Biochemist: Which surface does the binder cover? The target is a GNAT family acetyltransferase from Nocardioides: MLVELATHENSAHAVQASTEAWRRMLAHPAVVVLIAYVGEQPVGYVSGIRQLNLWVGEDIFAMDDLYVRAKARDRGIGGRLMAALAEFAAESDLLVTWGVREDNDAGHRFYRRLGATLRTKIVASWQPHAYRAYLDARS

The starting design is a 67-residue minibinder: SYIIIVIIIQTQPDDDGEPEVVLNVIVYFIDDDGDETVYREVVPSDLDELDNPLSRTVSRLRRRRRR

Predicted complex (target, then binder):
């Protein structure tokens, strides 16, 4: 189901997960996945991880992906997914955080309509090959 | 009329501390006038059954609606 949805979408990050990878991820008690269906057809999902935030000293919910199929986007599926996520988060008053691409104007409008605060920041990543090269150069 | 289902999938420890998948299911029945009825259910499941959690949920909901 989750793999089927990811496989049928043209998003690069939606295509990469295998069924076995999803099973492994769902074995972690911190992982939460929400799937929306119209009838029996999967039309969207949102996922994330409950994690300790070291600055706050409290748990937060780090949302990774919200996706809705193009054919289903005018049925309020995103709103229903986020409402269900909010109900989950409300059980522990979790701050919910996520990233959204700068060029995703429709996403920005949708998230602002939910009452979310959008702020720009630079996000860095350090791939293993790069930090290994850094370590090698130091020696 | 149509049905929207949102399934929340998470893992909780069972009585023995082993991982157990729990499904929180929200069903929205939307009639032709746009009126909405909401039904909620919590269903235990295991990881091997994640490929088709909808089929079992839909079967249970059909039985409940007929009763």
């Amino acid at each position: 189901m989750l793999v089927e949805l990811a496989t049928h979408e043209n998003s690069a990050h939606a295509v990469q997960a295998s069924t076995e990878a999803w099973r492994r991820m769902l074995a972690h008690p911190a992982v939460v996945v929400l799937i929306a269906y119209v009838g029996e057809q999967p039309v969207g999902y949102v996922s994330g991880i409950r994690q300790l935030n070291l600055w706050v000293g409290e748990d937060i919910f780090a949302m990774d992906d919200l996706y809705v199929r193009a054919k289903a986007r005018d049925r309020g599926i995103g709103g229903r997914l986020m409402a269900a996520l909010a109900e989950f988060a409300a059980e522990s008053d979790l701050l919910v955080t996520w990233g959204v691409r700068e060029d995703n104007d429709a996403g920005h409008r949708f998230y602002r309509r939910l009452g979310a605060t959008l702020r720009t920041k630079i996000v860095a990543s350090w791939q293993p090959h790069a930090y290994r090269a850094y370590l090698d150069a130091r020696s | 009329s149509y049905i929207i289902i949102v399934i929340i999938i998470q893992t909780q420890p069972d009585d023995d501390g082993e991982p157990e998948v729990v499904l929180n299911v929200i069903v929205y029945f939307i009639d032709d006038d746009g009126d909405e009825t909401v039904y909620r259910e919590v269903v235990p499941s295991d990881l091997d059954e994640l490929d088709n959690p909808l089929s079992r949920t839909v079967s249970r909901l059909r039985r409940r609606r007929r009763r």

Structural biologist: It covers an exposed strand edge and the neighbouring helices. The binder's first strand pairs with the target backbone from Val33 to Gly39. All structures and outcomes here are computed, not measured, so real binding may differ.

Biochemist: Which way, if any, does binding move with threonine in place of Ile5 and methionine in place of Asp51?

Structural biologist: Upward, in the prediction, so this mutant becomes the incumbent, the design that further replacements build on. Threonine keeps the backbone hydrogen bond to target Tyr37 but loses the packing, while methionine finds no stable partner. These contacts don't explain the gain.

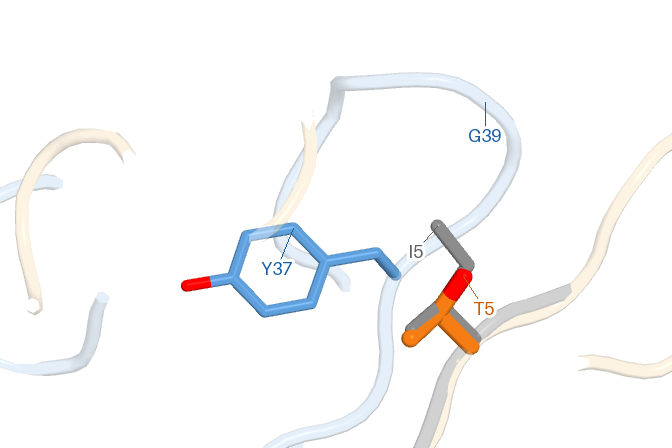
Threonine (orange) in place of Ile5 (gray), with target Tyr37 and Gly39 (blue). The close-ups each come from a single predicted structure, whose polar contacts are dashed; the discussion ignores those that don't recur across predictions.

Biochemist: What is the expected effect of proline in place of Ser55?

Structural biologist: It is expected to enhance binding, and it stays. Proline only grazes target Tyr37, but binder Pro53 and Arg62 gain hydrogen bonds to target Tyr37 and Gly39, and binder Ile26 meets target Ala84. A stiffer loop may seat the binder better.

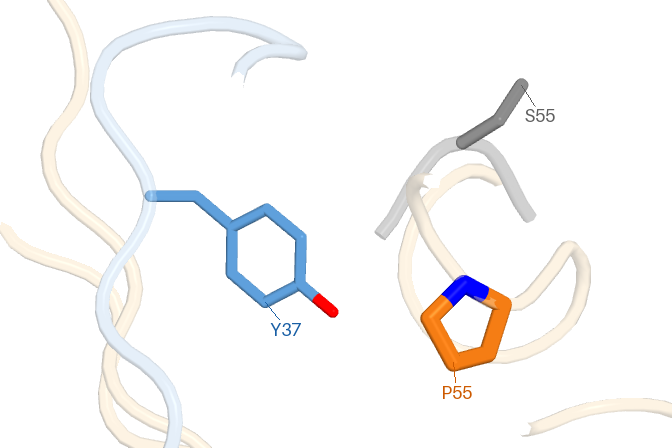
Proline in place of Ser55 near target Tyr37, with the old binder overlaid on the new pose.

Biochemist: Is methionine in place of Ile30, with lysine in place of Arg62, good or bad news?

Structural biologist: Bad: predicted binding suffers, so the incumbent stands. Lysine loses arginine's salt bridge to target Glu40 and hydrogen bond to target Gly39, while position 30 remains marginal. Binder Thr5 and Pro53 also lose contacts with target Tyr37, which may contribute.

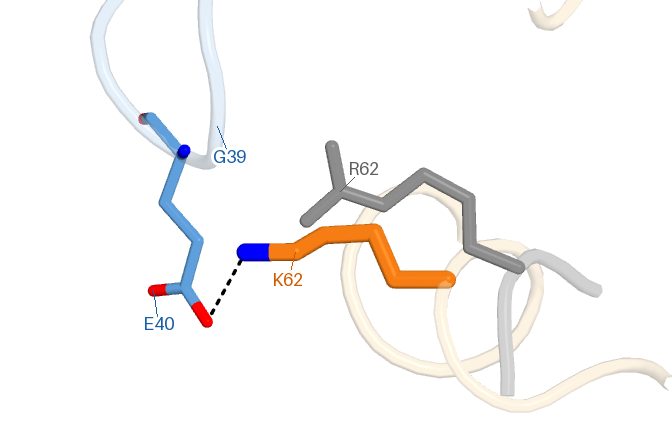
Lysine in place of Arg62, with target Gly39 and Glu40.

Biochemist: What is the effect of histidine in place of Arg40 and methionine in place of Arg62?

Structural biologist: Neutral, as modelled, and neither is kept. Salt bridges to target Glu87 and Glu40 disappear, but methionine lies against target Tyr37. New packing there and elsewhere may compensate.

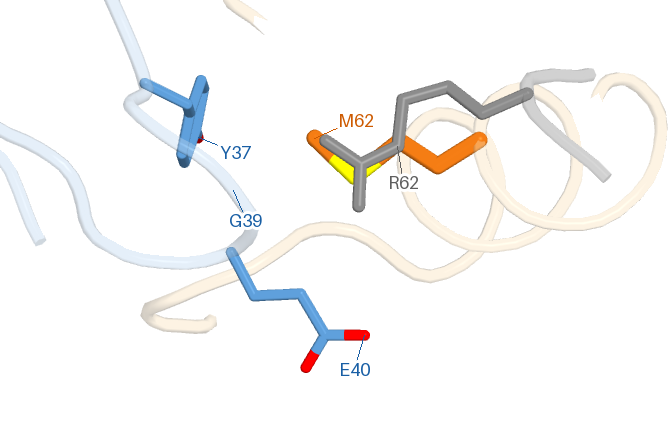
Methionine in place of Arg62, with target Tyr37, Gly39 and Glu40.

Biochemist: How does affinity change with lysine in place of Ile4 and glutamine in place of Ile7?

Structural biologist: It is predicted to fall sharply. The isoleucines cover target Ile77, Arg80 and Tyr37, where polar side chains plausibly pack less well. The mutant cannot be placed reliably, so its contacts are unknown.

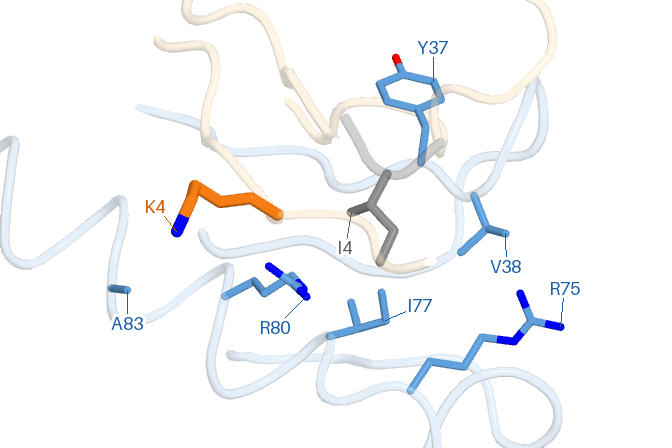
Lysine in place of Ile4, overlaid on the earlier pose near target Ile77 and Arg80.

Biochemist: In what direction does binding go with valine in place of Thr11 and arginine in place of Ser59?

Structural biologist: Upward, by prediction, and both join the incumbent. Valine trades a hydrogen bond to target Leu26's backbone for nonpolar packing on that residue. Arginine reaches target Glu40, taking over the salt bridge from binder Arg62. Either replacement could be responsible.

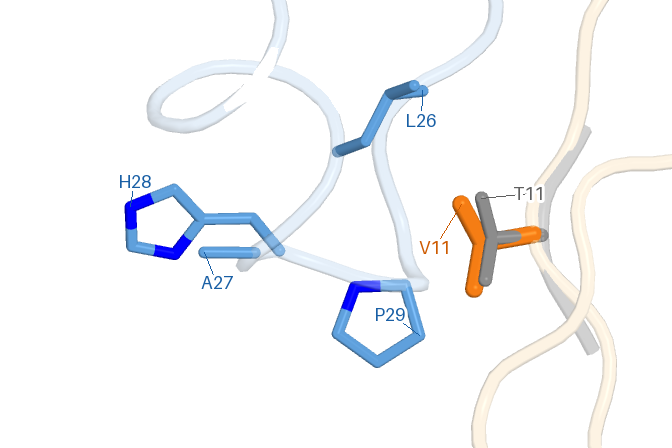
Valine in place of Thr11, with target Leu26 through Pro29.

Biochemist: What should I expect from isoleucine in place of both Val6 and Leu54?

Structural biologist: Expect diminished binding. Position 54 keeps its partners, while position 6 extends from target Ala36 to target Arg80, Leu81 and Ala84. The extra bulk may disturb the fit despite touching more residues.

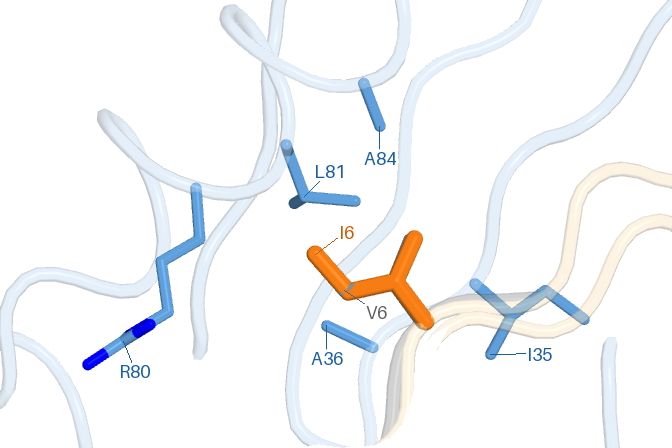
Isoleucine in place of Val6, with target Ala36, Arg80, Leu81 and Ala84.

Biochemist: Is isoleucine in place of Thr5, with threonine in place of Val11, good or bad news?

Structural biologist: Bad: modelled binding suffers greatly. Both restore starting residues. Position 5 keeps its contacts, and position 11 returns to hydrogen bonding with target Leu26. Binder Arg59 and Arg62 also release target Glu40 and Gly39, so the cost may be partly indirect.

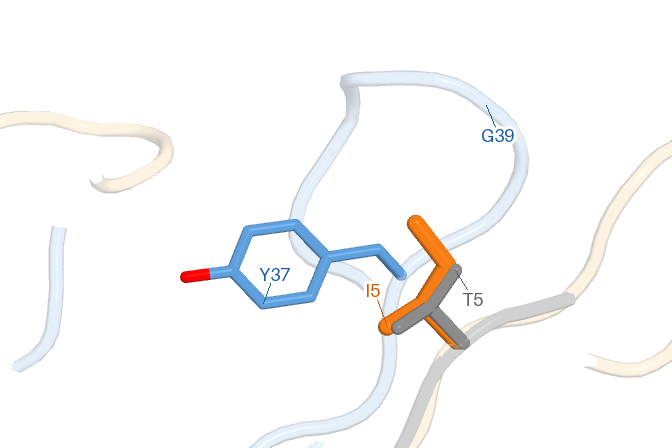
Isoleucine in place of Thr5, with target Tyr37 and Gly39.

Biochemist: Briefly, what is the effect of phenylalanine in place of Pro53 and arginine in place of Leu54?

Structural biologist: Negative, as computed. Phenylalanine rests on target Tyr37 but loses proline's backbone hydrogen bond. Arginine gives up leucine's packing to pair with target Glu40, while binder Arg59 loses that pairing, so the salt bridge appears merely to move.

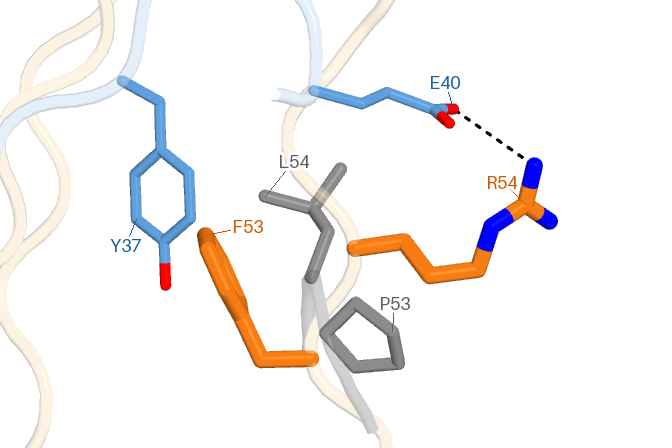
Phenylalanine and arginine in place of Pro53 and Leu54 near target Tyr37 and Glu40, with the old binder overlaid on the new pose.

Biochemist: How do tyrosine in place of Ile4 and phenylalanine in place of Val6 change affinity?

Structural biologist: They are predicted to lower it greatly. The rings add contacts with target Val38 and Leu81, but binder Ile9, Val11 and Tyr28 lose packing on target Val33, Leu26 and Arg80, respectively. Aromatics may be too bulky here.

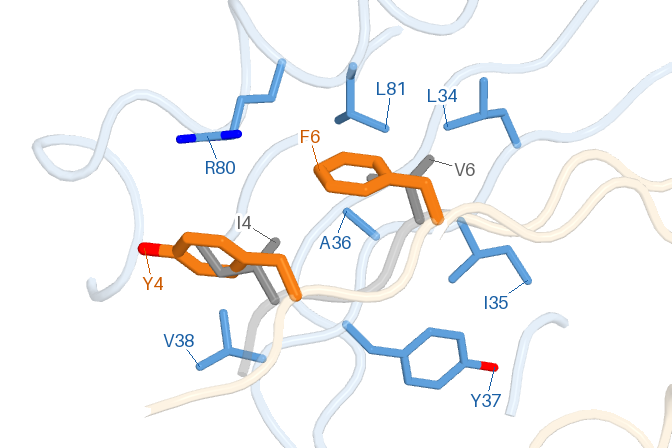
Tyrosine and phenylalanine in place of Ile4 and Val6, with target Ala36, Val38, Arg80 and Leu81.

Biochemist: Which way does binding move with proline in place of Ile4 and leucine in place of Gln10?

Structural biologist: Steeply downward, in the prediction. Binder Gln10 ordinarily lies against target Val32 and Phe88, but this mutant has no trustworthy pose to compare. Proline lacks an amide hydrogen and could distort the pairing strand, though its effect isn't isolated.

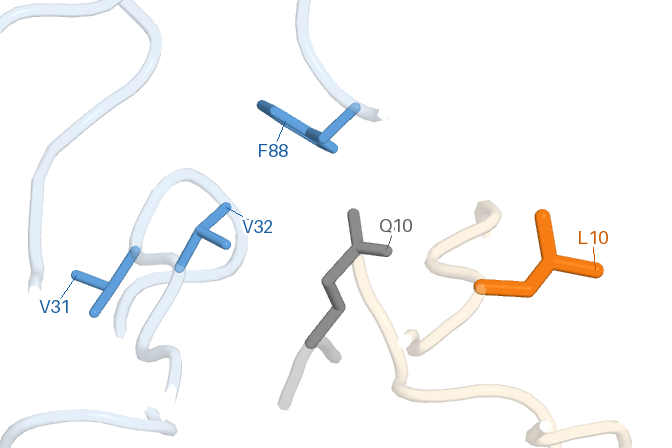
Leucine in place of Gln10, overlaid on the earlier pose near target Val31, Val32 and Phe88.

Biochemist: What is expected of valine in place of Leu50?

Structural biologist: It is expected to diminish binding. Leucine reaches target Trp22, whereas valine only brushes target Met1 and Leu26. Being hydrophobic seems insufficient without the length.

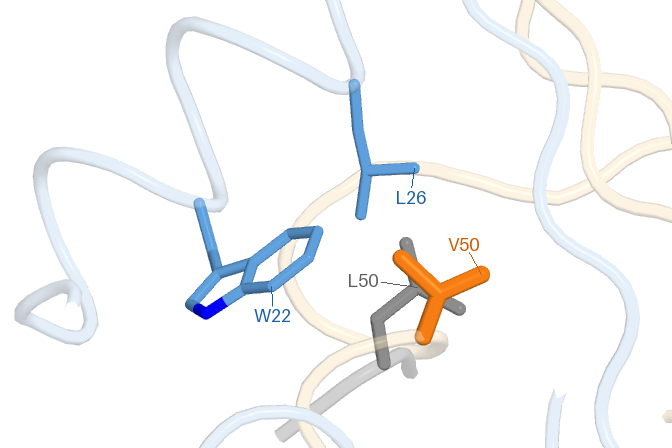
Valine in place of Leu50, with target Trp22 and Leu26.

Biochemist: Is valine in place of Ile9, with tyrosine in place of Leu54, good or bad news?

Structural biologist: Bad: computed binding weakens. Valine keeps the backbone pairing but loses side-chain contact with target Trp22, Val33 and Ile35. Tyrosine retains leucine's partners, making that underfilled hydrophobic patch the likelier cause.

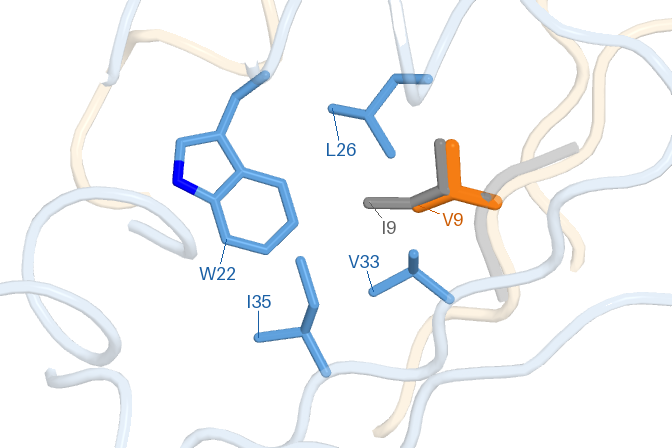
Valine in place of Ile9, with target Trp22, Leu26, Val33 and Ile35.

Biochemist: What is the effect of valine in place of Ile7 and glutamine in place of Tyr28?

Structural biologist: Negative, by prediction. Valine preserves position 7's contacts, while glutamine swaps packing on target Arg80 for a hydrogen bond. Binder Gln10 also leaves target Val32 and Phe88. Either packing loss might matter.

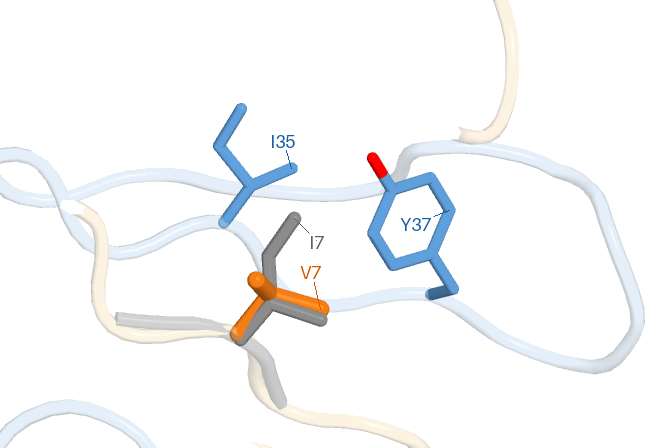
Valine in place of Ile7, with target Ile35 and Tyr37.

Biochemist: How does isoleucine in place of Tyr28 change affinity?

Structural biologist: It leaves predicted affinity about the same, so tyrosine stays. Both lie against target Arg80, suggesting that nonpolar surface suffices there without a ring.

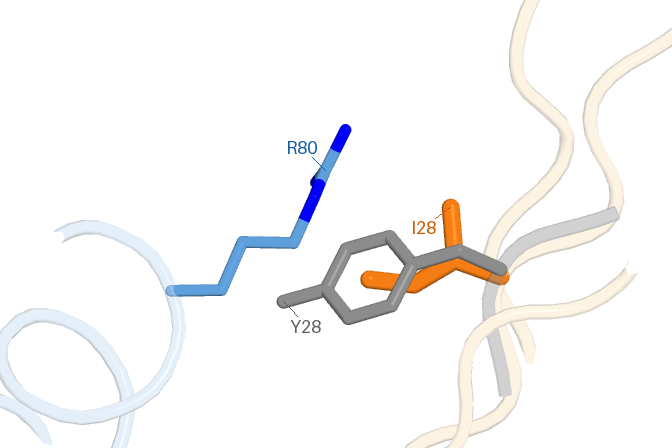
Isoleucine in place of Tyr28, with target Arg80.

Biochemist: In what direction do leucine in place of Ile7 and arginine in place of Leu50 move binding?

Structural biologist: Far downward, as modelled. Position 7 keeps its contacts, but arginine abandons target Trp22 without finding a lasting partner. Binder Val11, Leu47 and Arg59 lose contacts too. A charge probably suits this hydrophobic patch poorly, though the two replacements aren't separated.

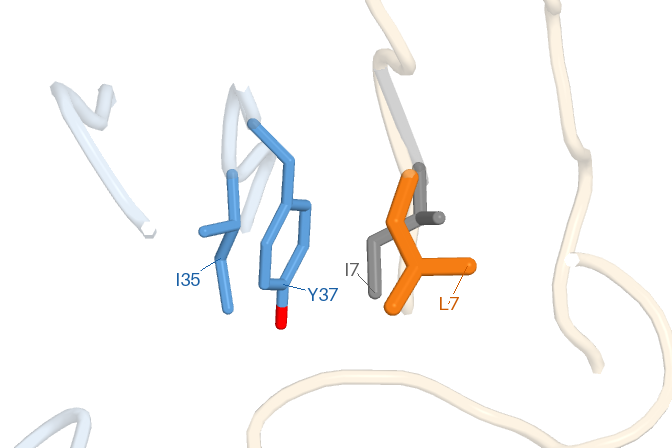
Leucine in place of Ile7, with target Ile35 and Tyr37.

Biochemist: Which design is best overall?

Structural biologist: The incumbent carrying Thr5, Val11, Met51, Pro55 and Arg59, which is predicted to bind far better than the start: SYIITVIIIQVQPDDDGEPEVVLNVIVYFIDDDGDETVYREVVPSDLDELMNPLPRTVRRLRRRRRR

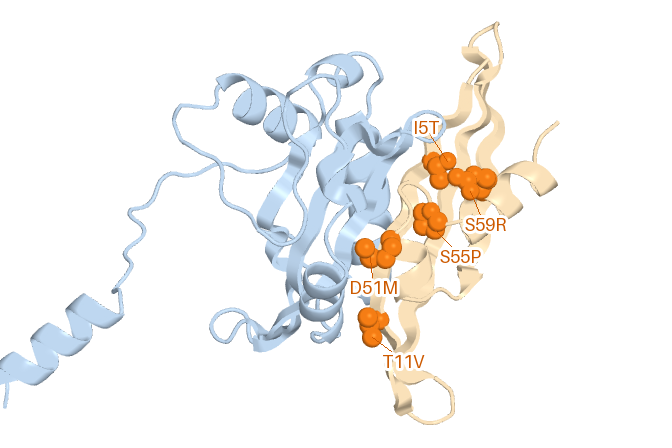
The final complex, with the target pale blue, the binder pale orange and the changed side chains as orange spheres.

Biochemist: What does this target want from a binder?

Structural biologist: The predictions favor a strand whose positions 3, 5, 7 and 9 pair with the target backbone, with aliphatic side chains at 4, 6, 7 and 9. Binder Ile9 and Leu50 appear to need enough nonpolar reach for target Trp22, while position 28 accepts tyrosine or isoleucine against target Arg80. Proline is favored at loop position 55. So are two pairs whose members share the credit: Thr5 with Met51, and Val11 on target Leu26 with Arg59 on target Glu40.

They disfavor shortening Leu50. Judging from paired replacements, they also discourage charge at 4 or 50, proline at 4, extra bulk at 4 and 6, and a smaller residue at 9.